Scientist: How does a binder grip a surface where acidic and basic side chains sit close together, mixed with prolines and leucines? That is the problem at this site on L-fucose mutarotase from Actinomycetes. The binder is a nanobody, and both chains are numbered sequentially.

The target is: MLLGIDPLLTGELLSALDAMGHSDGICVADAHFPAARLGRRVLDLPGAGTPAVVRAVRSVLPLDDTDPLDLMQPADDGRLPVQDELVTAARLDPAEARMVERHAFYDLAARCFVVVRTGETRTYGNAIVRKGVVPAAREGA

The starting nanobody is: DVQLQESGGGLVQAGGSLRLSCAASGSLDGFNVVGWWRQAPGKEREFVARITSSRSILLADSVKGRFTISIDSAENTLALQMNRLKPEDTAVYYCFADLTRQYWGQGTQVTVSS

Structure prediction before any mutation:
């Protein structure tokens, strides 16, 4: 745990976030998600919900312009409360969240740089967050 | 911390134009996204427009074709050109900037009379 860093940002998670390139995804997965089967690199945060992890990630990660946030489309086409929490945690307008069909979401998650397996028990609590370019003025002016 | 200050608000007749400006104490190019939200009396704050560090622009459907967002890097100002104003555009307009957290201006009042 570090001063000024969200406690959920472990050394392993910080290392993964720093190593991600432009447009690379981090999948923040609920407890139902097949993270072990799909993820090339899996990190465990079993005590956290997905909105808390997304909020923590967003405190250090700039977002991609094109598809900053993907959410898994529920079976009944509605947006669930956990998904509203994910949009808020990402500090996005709801229109900037892309709803992705379940199997397409699996394919996108398999291509993510890292999958974080959480303790989120609400279904459809999954998100893919994509890294943007760190602004030039921030990188050393 | 970064300070944002809006200017250019005022009273205008329907069909008229206004140009809002937002000055920042730090470089606007140092944020992932900058933009505008507005809040009408008795309503929640609503999105208007944003421009990213790579200059990707998004406008709310209600203002598309009427409003234009731009950054003047030389003046370090964010602008919102508002044309064909309607009474429904009456609101306090807030400049925002976001990187690791959001910063907000204090707002400038825009009033469109019918």
């Amino acid at each position: 745990m570090l001063l000024g860093i969200d406690p959920l940002l472990t050394g392993e998670l910080l290392s993964a976030l720093d190593a991600m390139g432009h447009s690379d995804g981090i999948c923040v997965a609920d407890a139902h998600f097949p993270a072990a089967r799909l993820g090339r690199r899996v990190l465990d945060l079993p005590g956290a919900g997905t909105p808390a992890v997304v909020r923590a990630v967003r405190s250090v990660l700039p977002l991609d312009d094109t598809d900053p946030l993907d959410l898994m489309q529920p079976a009944d086409d509605g947006r669930l409360p956990v998904q509203d929490e994910l949009v808020t945690a990402a500090r996005l307008d709801p229109a900037e969240a892309r709803m992705v069909e379940r199997h397409a979401f699996y394919d996108l998650a398999a291509r993510c740089f890292v999958v974080v397996r959480t303790g989120e028990t609400r279904t459809y609590g999954n998100a893919i967050v994509r890294k943007g370019v760190v602004p030039a003025a921030r990188e050393g002016a | 911390d970064v300070q944002l200050q809006e200017s250019g608000g005022g009273l205008v007749q329907a069909g008229g134009s206004l140009r809002l400006s937002c000055a920042a104490s730090g470089s606007l190019d140092g944020f992932n996204v900058v933009g505008w939200w507005r809040q009408a009396p008795g309503k929640e704050r609503e999105f208007v427009a944003r421009i990213t560090s790579s200059r990707s622009i998004l406008l709310a459907d209600s203002v598309k074709g009427r409003f234009t967002i731009s950054i003047d890097s030389a003046e370090n100002t964010l602008a919102l050109q508002m044309n064909r104003l309607k009474p429904e555009d009456t609101a306090v307009y807030y400049c925002f900037a976001d990187l690791t957290r959001q910063y907000w201006g204090q707002g400038t009042q825009v009033t469109v009379s019918s």

Colleague: All structures and binding outcomes here are computed, not measured. The starting nanobody, our initial baseline, has two charged anchors: its Arg50 pairs with target Glu96, and its Asp98 with target Arg58 and Arg91.

Scientist: Is the Leu58→Thr/Leu99→Ala mutant predicted to outperform the baseline?

Colleague: No, it underperforms. Binder Leu58 rests against target Glu96, while binder Leu99 covers target Pro135 and hydrogen-bonds through its backbone to target Arg91. The mutant has no reliable pose. Smaller side chains may bury less surface, but either replacement could be responsible.

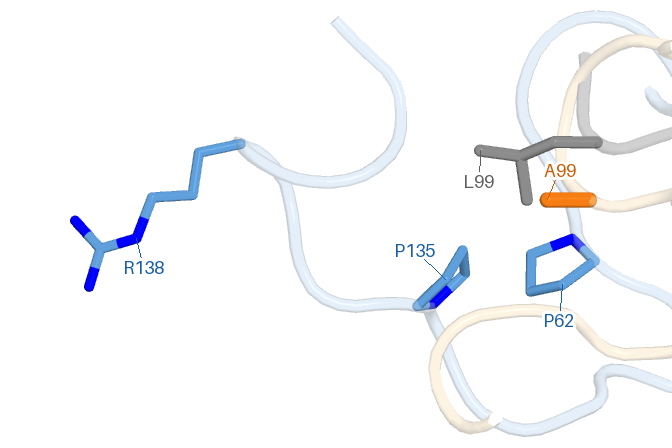
Leu99→Ala is shown near target Pro62, Pro135 and Arg138, with the old side chain gray, the new one orange and target residues blue. Here and below, any dashes link polar atoms that lie close in one sampled model; some don't hold up in repeat predictions, and the text doesn't count them.

Scientist: Does Phe31→Lys sacrifice predicted binding strength?

Colleague: Yes, some is lost. Binder Phe31, in CDR1, only grazes target Pro135, and with lysine the complex is uncertain. So faint a contact doesn't explain the loss, though the ring might help shape its loop.

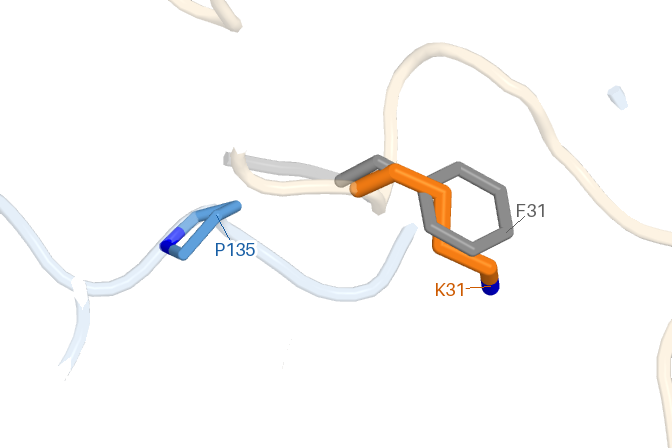
Phe31→Lys is shown with target Pro135.

Scientist: Does Asp29→Phe/Phe31→Tyr compromise modelled binding?

Colleague: No, it roughly matches the baseline, which we keep. Binder Asp29 brushes target Pro135 and Ala137, and phenylalanine brushes only the proline. Tyr31 is as peripheral as Phe31, so neither new ring finds much to grip.

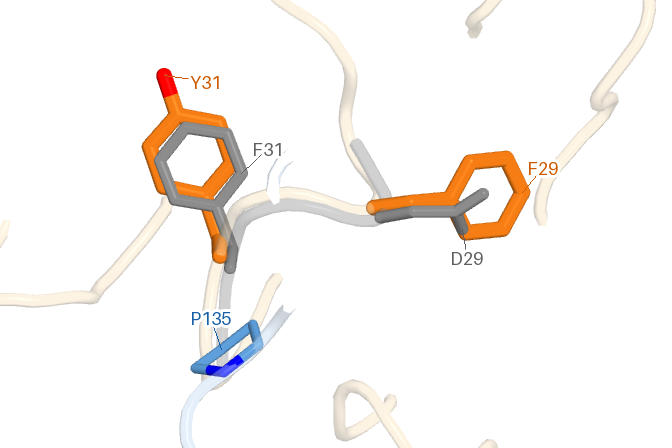
Asp29→Phe/Phe31→Tyr is shown with target Pro135.

Scientist: If the binder carried Arg50→His, would its predicted binding get stronger?

Colleague: No, it would weaken. Binder Arg50, in CDR2, forms the salt bridge with target Glu96. Histidine is shorter and mostly uncharged, so it probably cannot stand in, and no dependable pose emerges.

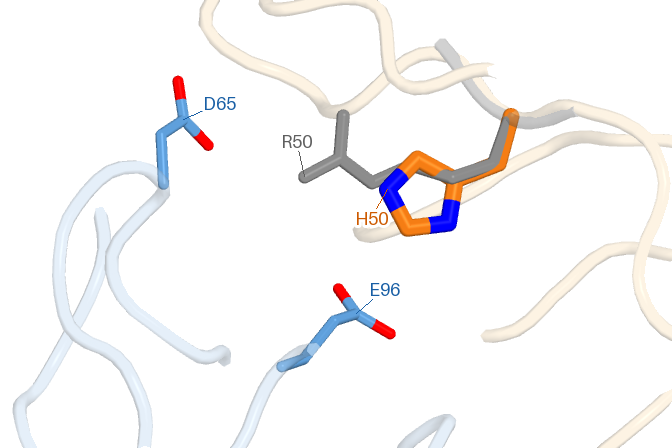
Arg50→His is laid onto the baseline's pose beside target Asp65 and Glu96.

Scientist: Is Asn32→Asp/Ser56→Thr expected to make the binder stickier?

Colleague: No, likely less sticky. Binder Asn32 lies against target Pro62 and hydrogen-bonds to the backbone of Leu63, while binder Ser56 touches target Asp65. The mutant's placement is unclear. Aspartate lacks the amide's hydrogen-bond donor and brings negative charge toward an acidic loop, but threonine may also contribute.

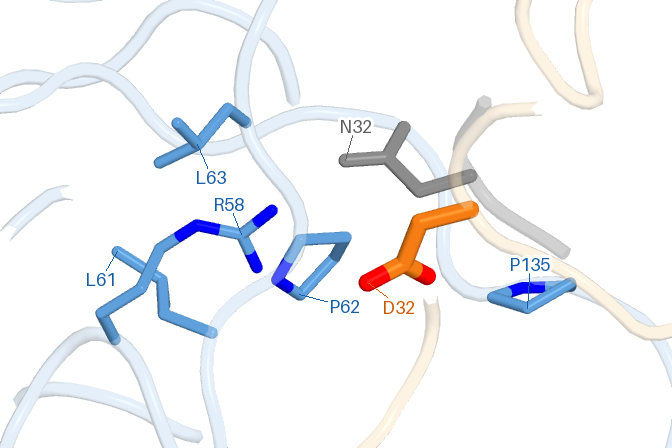
Asn32→Asp is shown with target Arg58, Pro62, Leu63 and Pro135.

Scientist: Does Gln102→Arg outperform the baseline in the predictions?

Colleague: Yes, by a wide margin, and it becomes the baseline. Binder Gln102, in CDR3, lies against target Arg91. Arginine keeps that contact and adds a hydrogen bond to Arg91's backbone. Its longer reach to a carbonyl oxygen apparently outweighs any repulsion between the like charges.

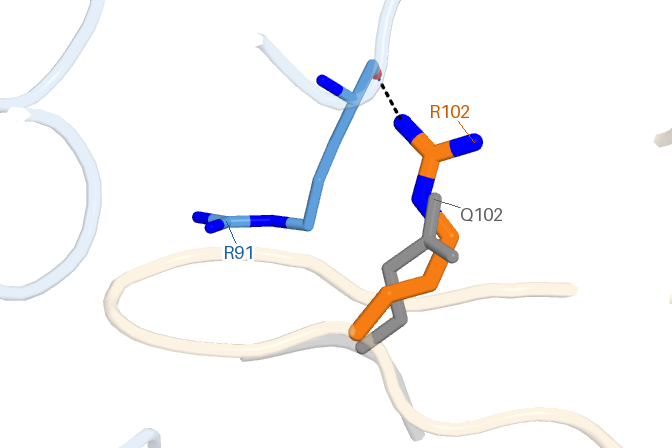
Gln102→Arg is shown with target Arg91.

Scientist: Does Arg50→Asn/Ser53→Asp give up predicted strength?

Colleague: Yes, a great deal. Neutral asparagine cannot reproduce binder Arg50's salt bridge to target Glu96, and binder Ser53, which has no stable contact, becomes an acid near an already acidic surface. Both could hurt, and there is no trustworthy pose to inspect.

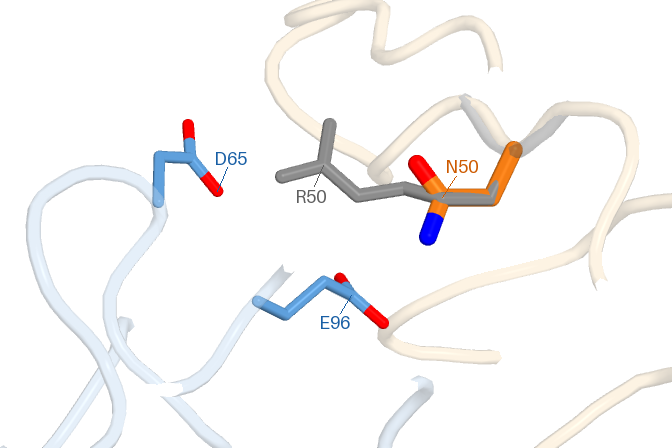
Arg50→Asn is laid onto the baseline's pose beside target Asp65 and Glu96.

Scientist: Does Val33→Arg/Ser53→Val compromise computed binding?

Colleague: No, it's an improvement, and both replacements carry forward. Neither original residue holds the target steadily, and nor does Val53. Binder Arg33, however, lies against target Leu63 and Leu92, hydrogen-bonds to the backbone of Asp64 and forms a salt bridge with Glu96. A long aliphatic stem with a charged tip suits that mixture, so arginine is the likelier cause, though it isn't tested alone.

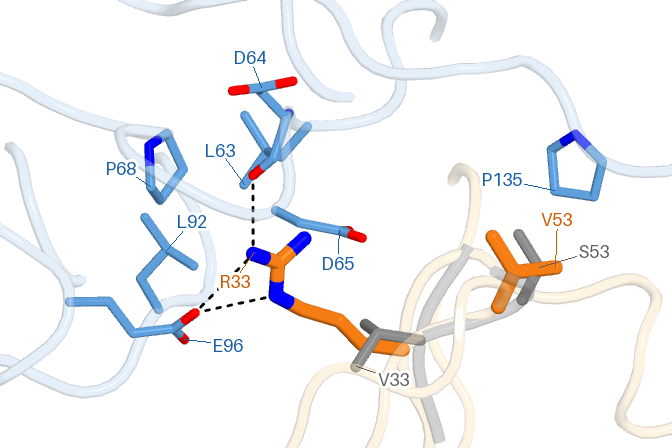
Val33→Arg/Ser53→Val is shown with target Leu63, Asp64, Leu92, Glu96 and Pro135.

Scientist: With Arg50→Lys, would modelled binding get stronger?

Colleague: No, it would weaken. Binder Lys50 retains the salt bridge to target Glu96 and also rests against it, so the contacts don't explain the drop. Taken with histidine and asparagine, this suggests that arginine's reach and broad guanidinium group matter beyond charge alone.

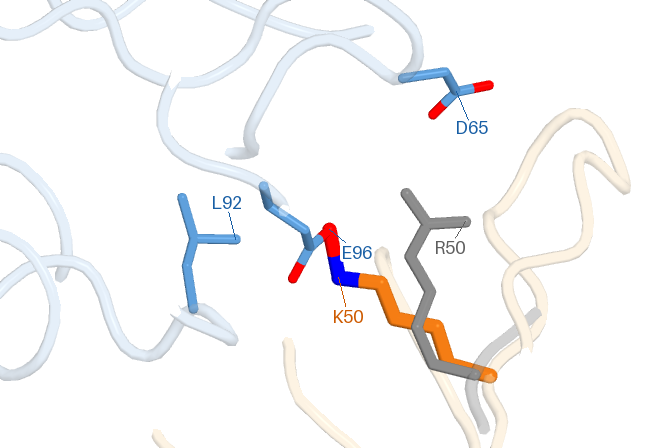
Arg50→Lys is shown with target Asp65, Leu92 and Glu96.

Scientist: Is Thr52→Tyr/Asp98→Met expected to make the binder stickier?

Colleague: No, likely far less sticky. Binder Thr52 hydrogen-bonds to target Asp65, and binder Asp98 bridges target Arg58 and Arg91. Tyrosine may crowd the first site, and methionine offers no charge to the second. The mutant has no convincing pose, and the two effects can't be separated.

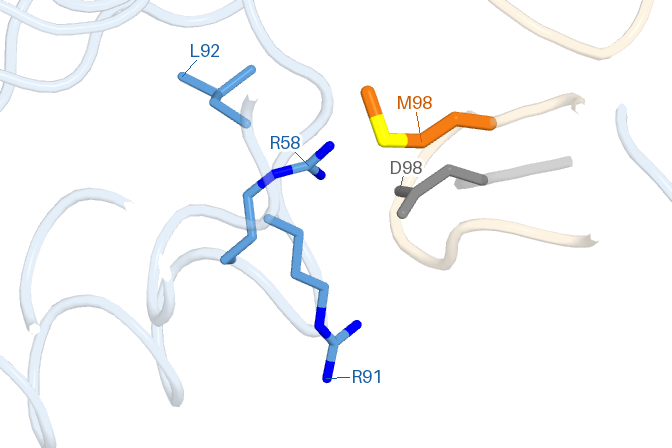
Asp98→Met is shown with target Arg58, Arg91 and Leu92.

Scientist: Is Ser27→Thr/Asp98→Glu predicted to beat the baseline?

Colleague: No, it falls far short. Binder position 27 stays marginal, skimming target Ala137 and Ala141 instead of Arg138. Binder Glu98 keeps both salt bridges, while binder Arg33 loses contact with target Leu92. That hardly accounts for so large a loss, although glutamate's extra carbon might disturb the fit.

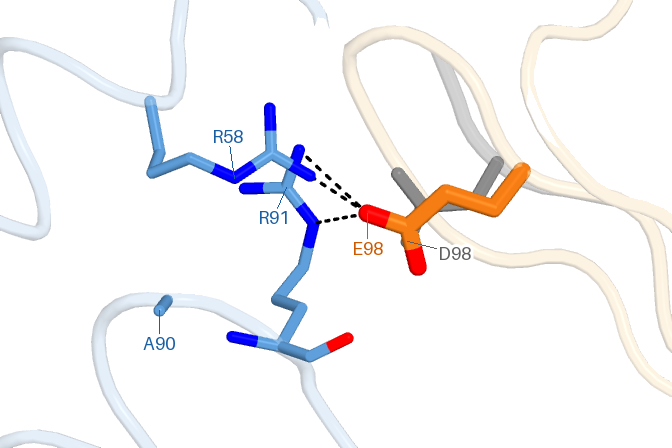
Asp98→Glu is shown with target Arg58, Ala90 and Arg91.

Scientist: Does Val53→Asn/Leu58→Tyr sacrifice predicted strength?

Colleague: No, strength improves, and this pair joins the baseline. Where valine had no lasting contact, binder Asn53 hydrogen-bonds to the backbone of target Val133 and lies against Pro135. Binder Tyr58 rests on target Ala95, whereas leucine met Glu96. An amide suits exposed backbone and a ring can cover a methyl group, so either may help.

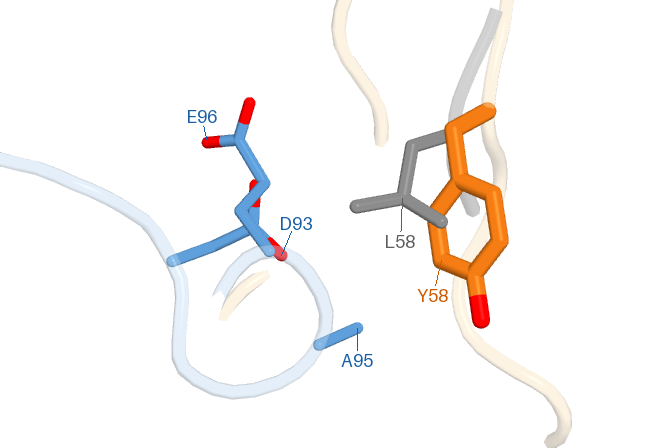
Leu58→Tyr is shown with target Asp93, Ala95 and Glu96.

Scientist: Does Ser56→Ala/Asp98→Asn compromise modelled binding?

Colleague: Yes, severely. The binder loses a hydroxyl beside target Asp65 and the negative charge facing target Arg58 and Arg91, and its pose becomes uncertain. Asparagine nearly matches aspartate in shape, which hints that charge matters, but alanine's share is unknown.

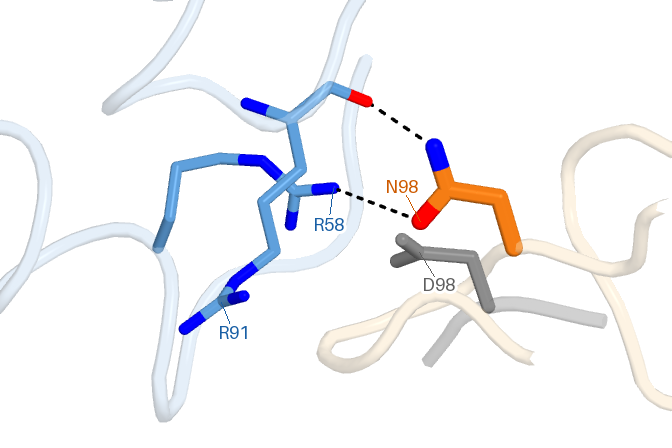
Asp98→Asn is shown with target Arg58 and Arg91.

Scientist: If the binder carried Ser56→Tyr, would its predicted binding get stronger?

Colleague: No, it would stay about the same, so serine remains. Binder Tyr56 keeps the contact with target Asp65 and extends to Thr66, while binder Leu99 gains a backbone hydrogen bond to target Arg58. There seems to be room for a ring, but the added contacts bring no clear benefit.

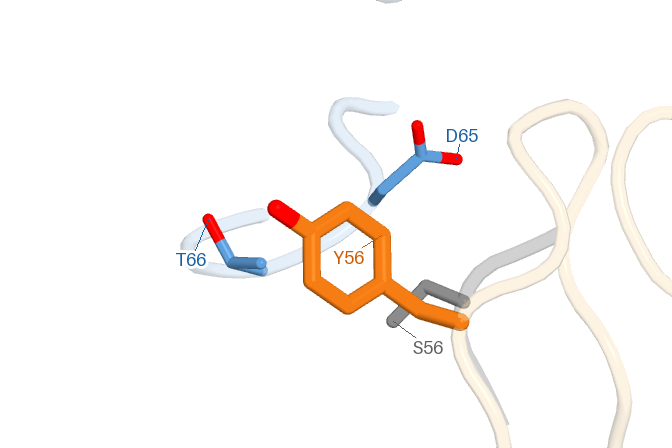
Ser56→Tyr is shown with target Asp65 and Thr66.

Scientist: Is Asn53→Tyr/Leu99→Phe expected to make the binder stickier?

Colleague: No, likely less sticky. Binder Tyr53 gives up the hydrogen bond to target Val133's backbone for bonds to His22 and Asp64, and lies against Asp64, Asp65 and Val133. Binder Phe99 keeps leucine's contacts and adds target Val134. Elsewhere, binder Asn32 shifts from target Pro62 to Leu63, binder Arg33 loses a hydrogen bond to Leu63's backbone, and binder Ser56 leaves target Asp65. The extra bulk may unseat its neighbors.

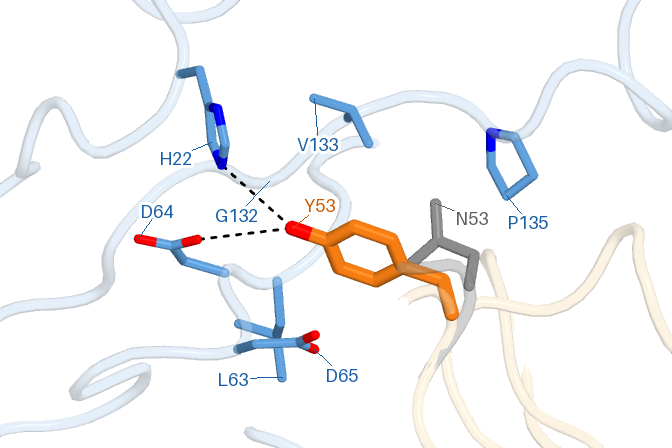
Asn53→Tyr is shown with target His22, Asp64, Asp65, Val133 and Pro135.

Scientist: Does Arg33→Gln/Thr52→Asn outperform the baseline in the predictions?

Colleague: No, it underperforms badly. Binder Gln33 merely grazes target Leu63 and Leu92, losing arginine's backbone hydrogen bonds and its salt bridge to Glu96. Binder Asn52 retains threonine's contacts with target Asp65, while binder Tyr58 loses target Ala95. This points toward the missing arginine without isolating it.

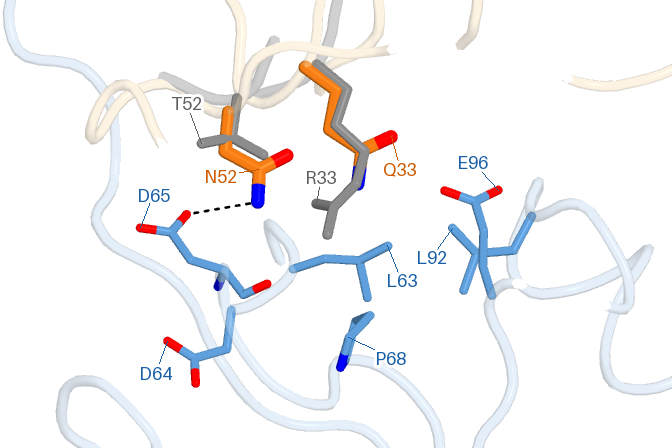
Arg33→Gln/Thr52→Asn is shown with target Leu63, Asp64, Asp65, Leu92 and Glu96.

Scientist: Which design comes out best overall?

Colleague: The one carrying Val33→Arg/Ser53→Asn/Leu58→Tyr/Gln102→Arg. It is predicted to bind far better than the start, with a confidently modelled interface.

Its sequence is: DVQLQESGGGLVQAGGSLRLSCAASGSLDGFNRVGWWRQAPGKEREFVARITNSRSIYLADSVKGRFTISIDSAENTLALQMNRLKPEDTAVYYCFADLTRRYWGQGTQVTVSS

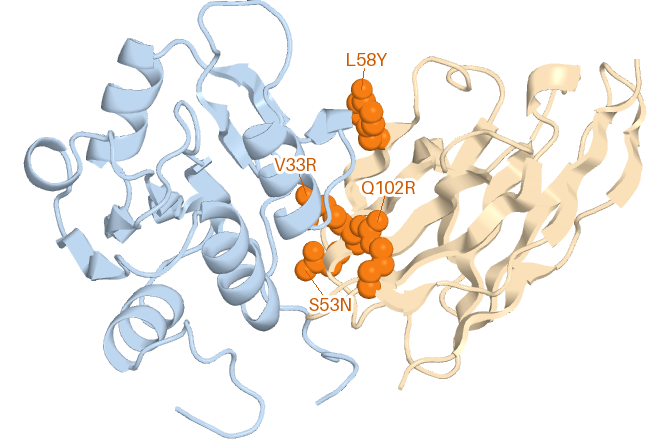
The whole final complex shows the target in pale blue and the binder in pale orange, with side chains that differ from the start as orange spheres.

Scientist: So what does this target want from a binder?

Colleague: The predictions favor opposite charges of the right shape. Binder Arg33 and Arg50 converge on target Glu96, with Arg50 also pairing with Asp93, and binder Asp98 holds target Arg58 and Arg91. The preference for arginine at position 50 is directly tested, while the case for Arg33 and Asp98 rests on paired replacements.

They also favor hydrogen bonds to the target's backbone, from binder Arg102 to Arg91, binder Asn32 to Leu63 and binder Asn53 to Val133. Arg102 is the clearest single gain. Around these, binder Thr52 offers a small polar group to target Asp65, binder Leu99 covers target Pro135 and Arg138, and binder Tyr58 covers target Ala95. The binder's framework residues Trp37 and Phe47 flank target Asp93.

The predictions argue against lysine at binder position 31, against swapping the charged anchors even for close relatives, and against putting rings at binder positions 53 and 99 together. Extra contacts alone are no guarantee of stronger predicted binding.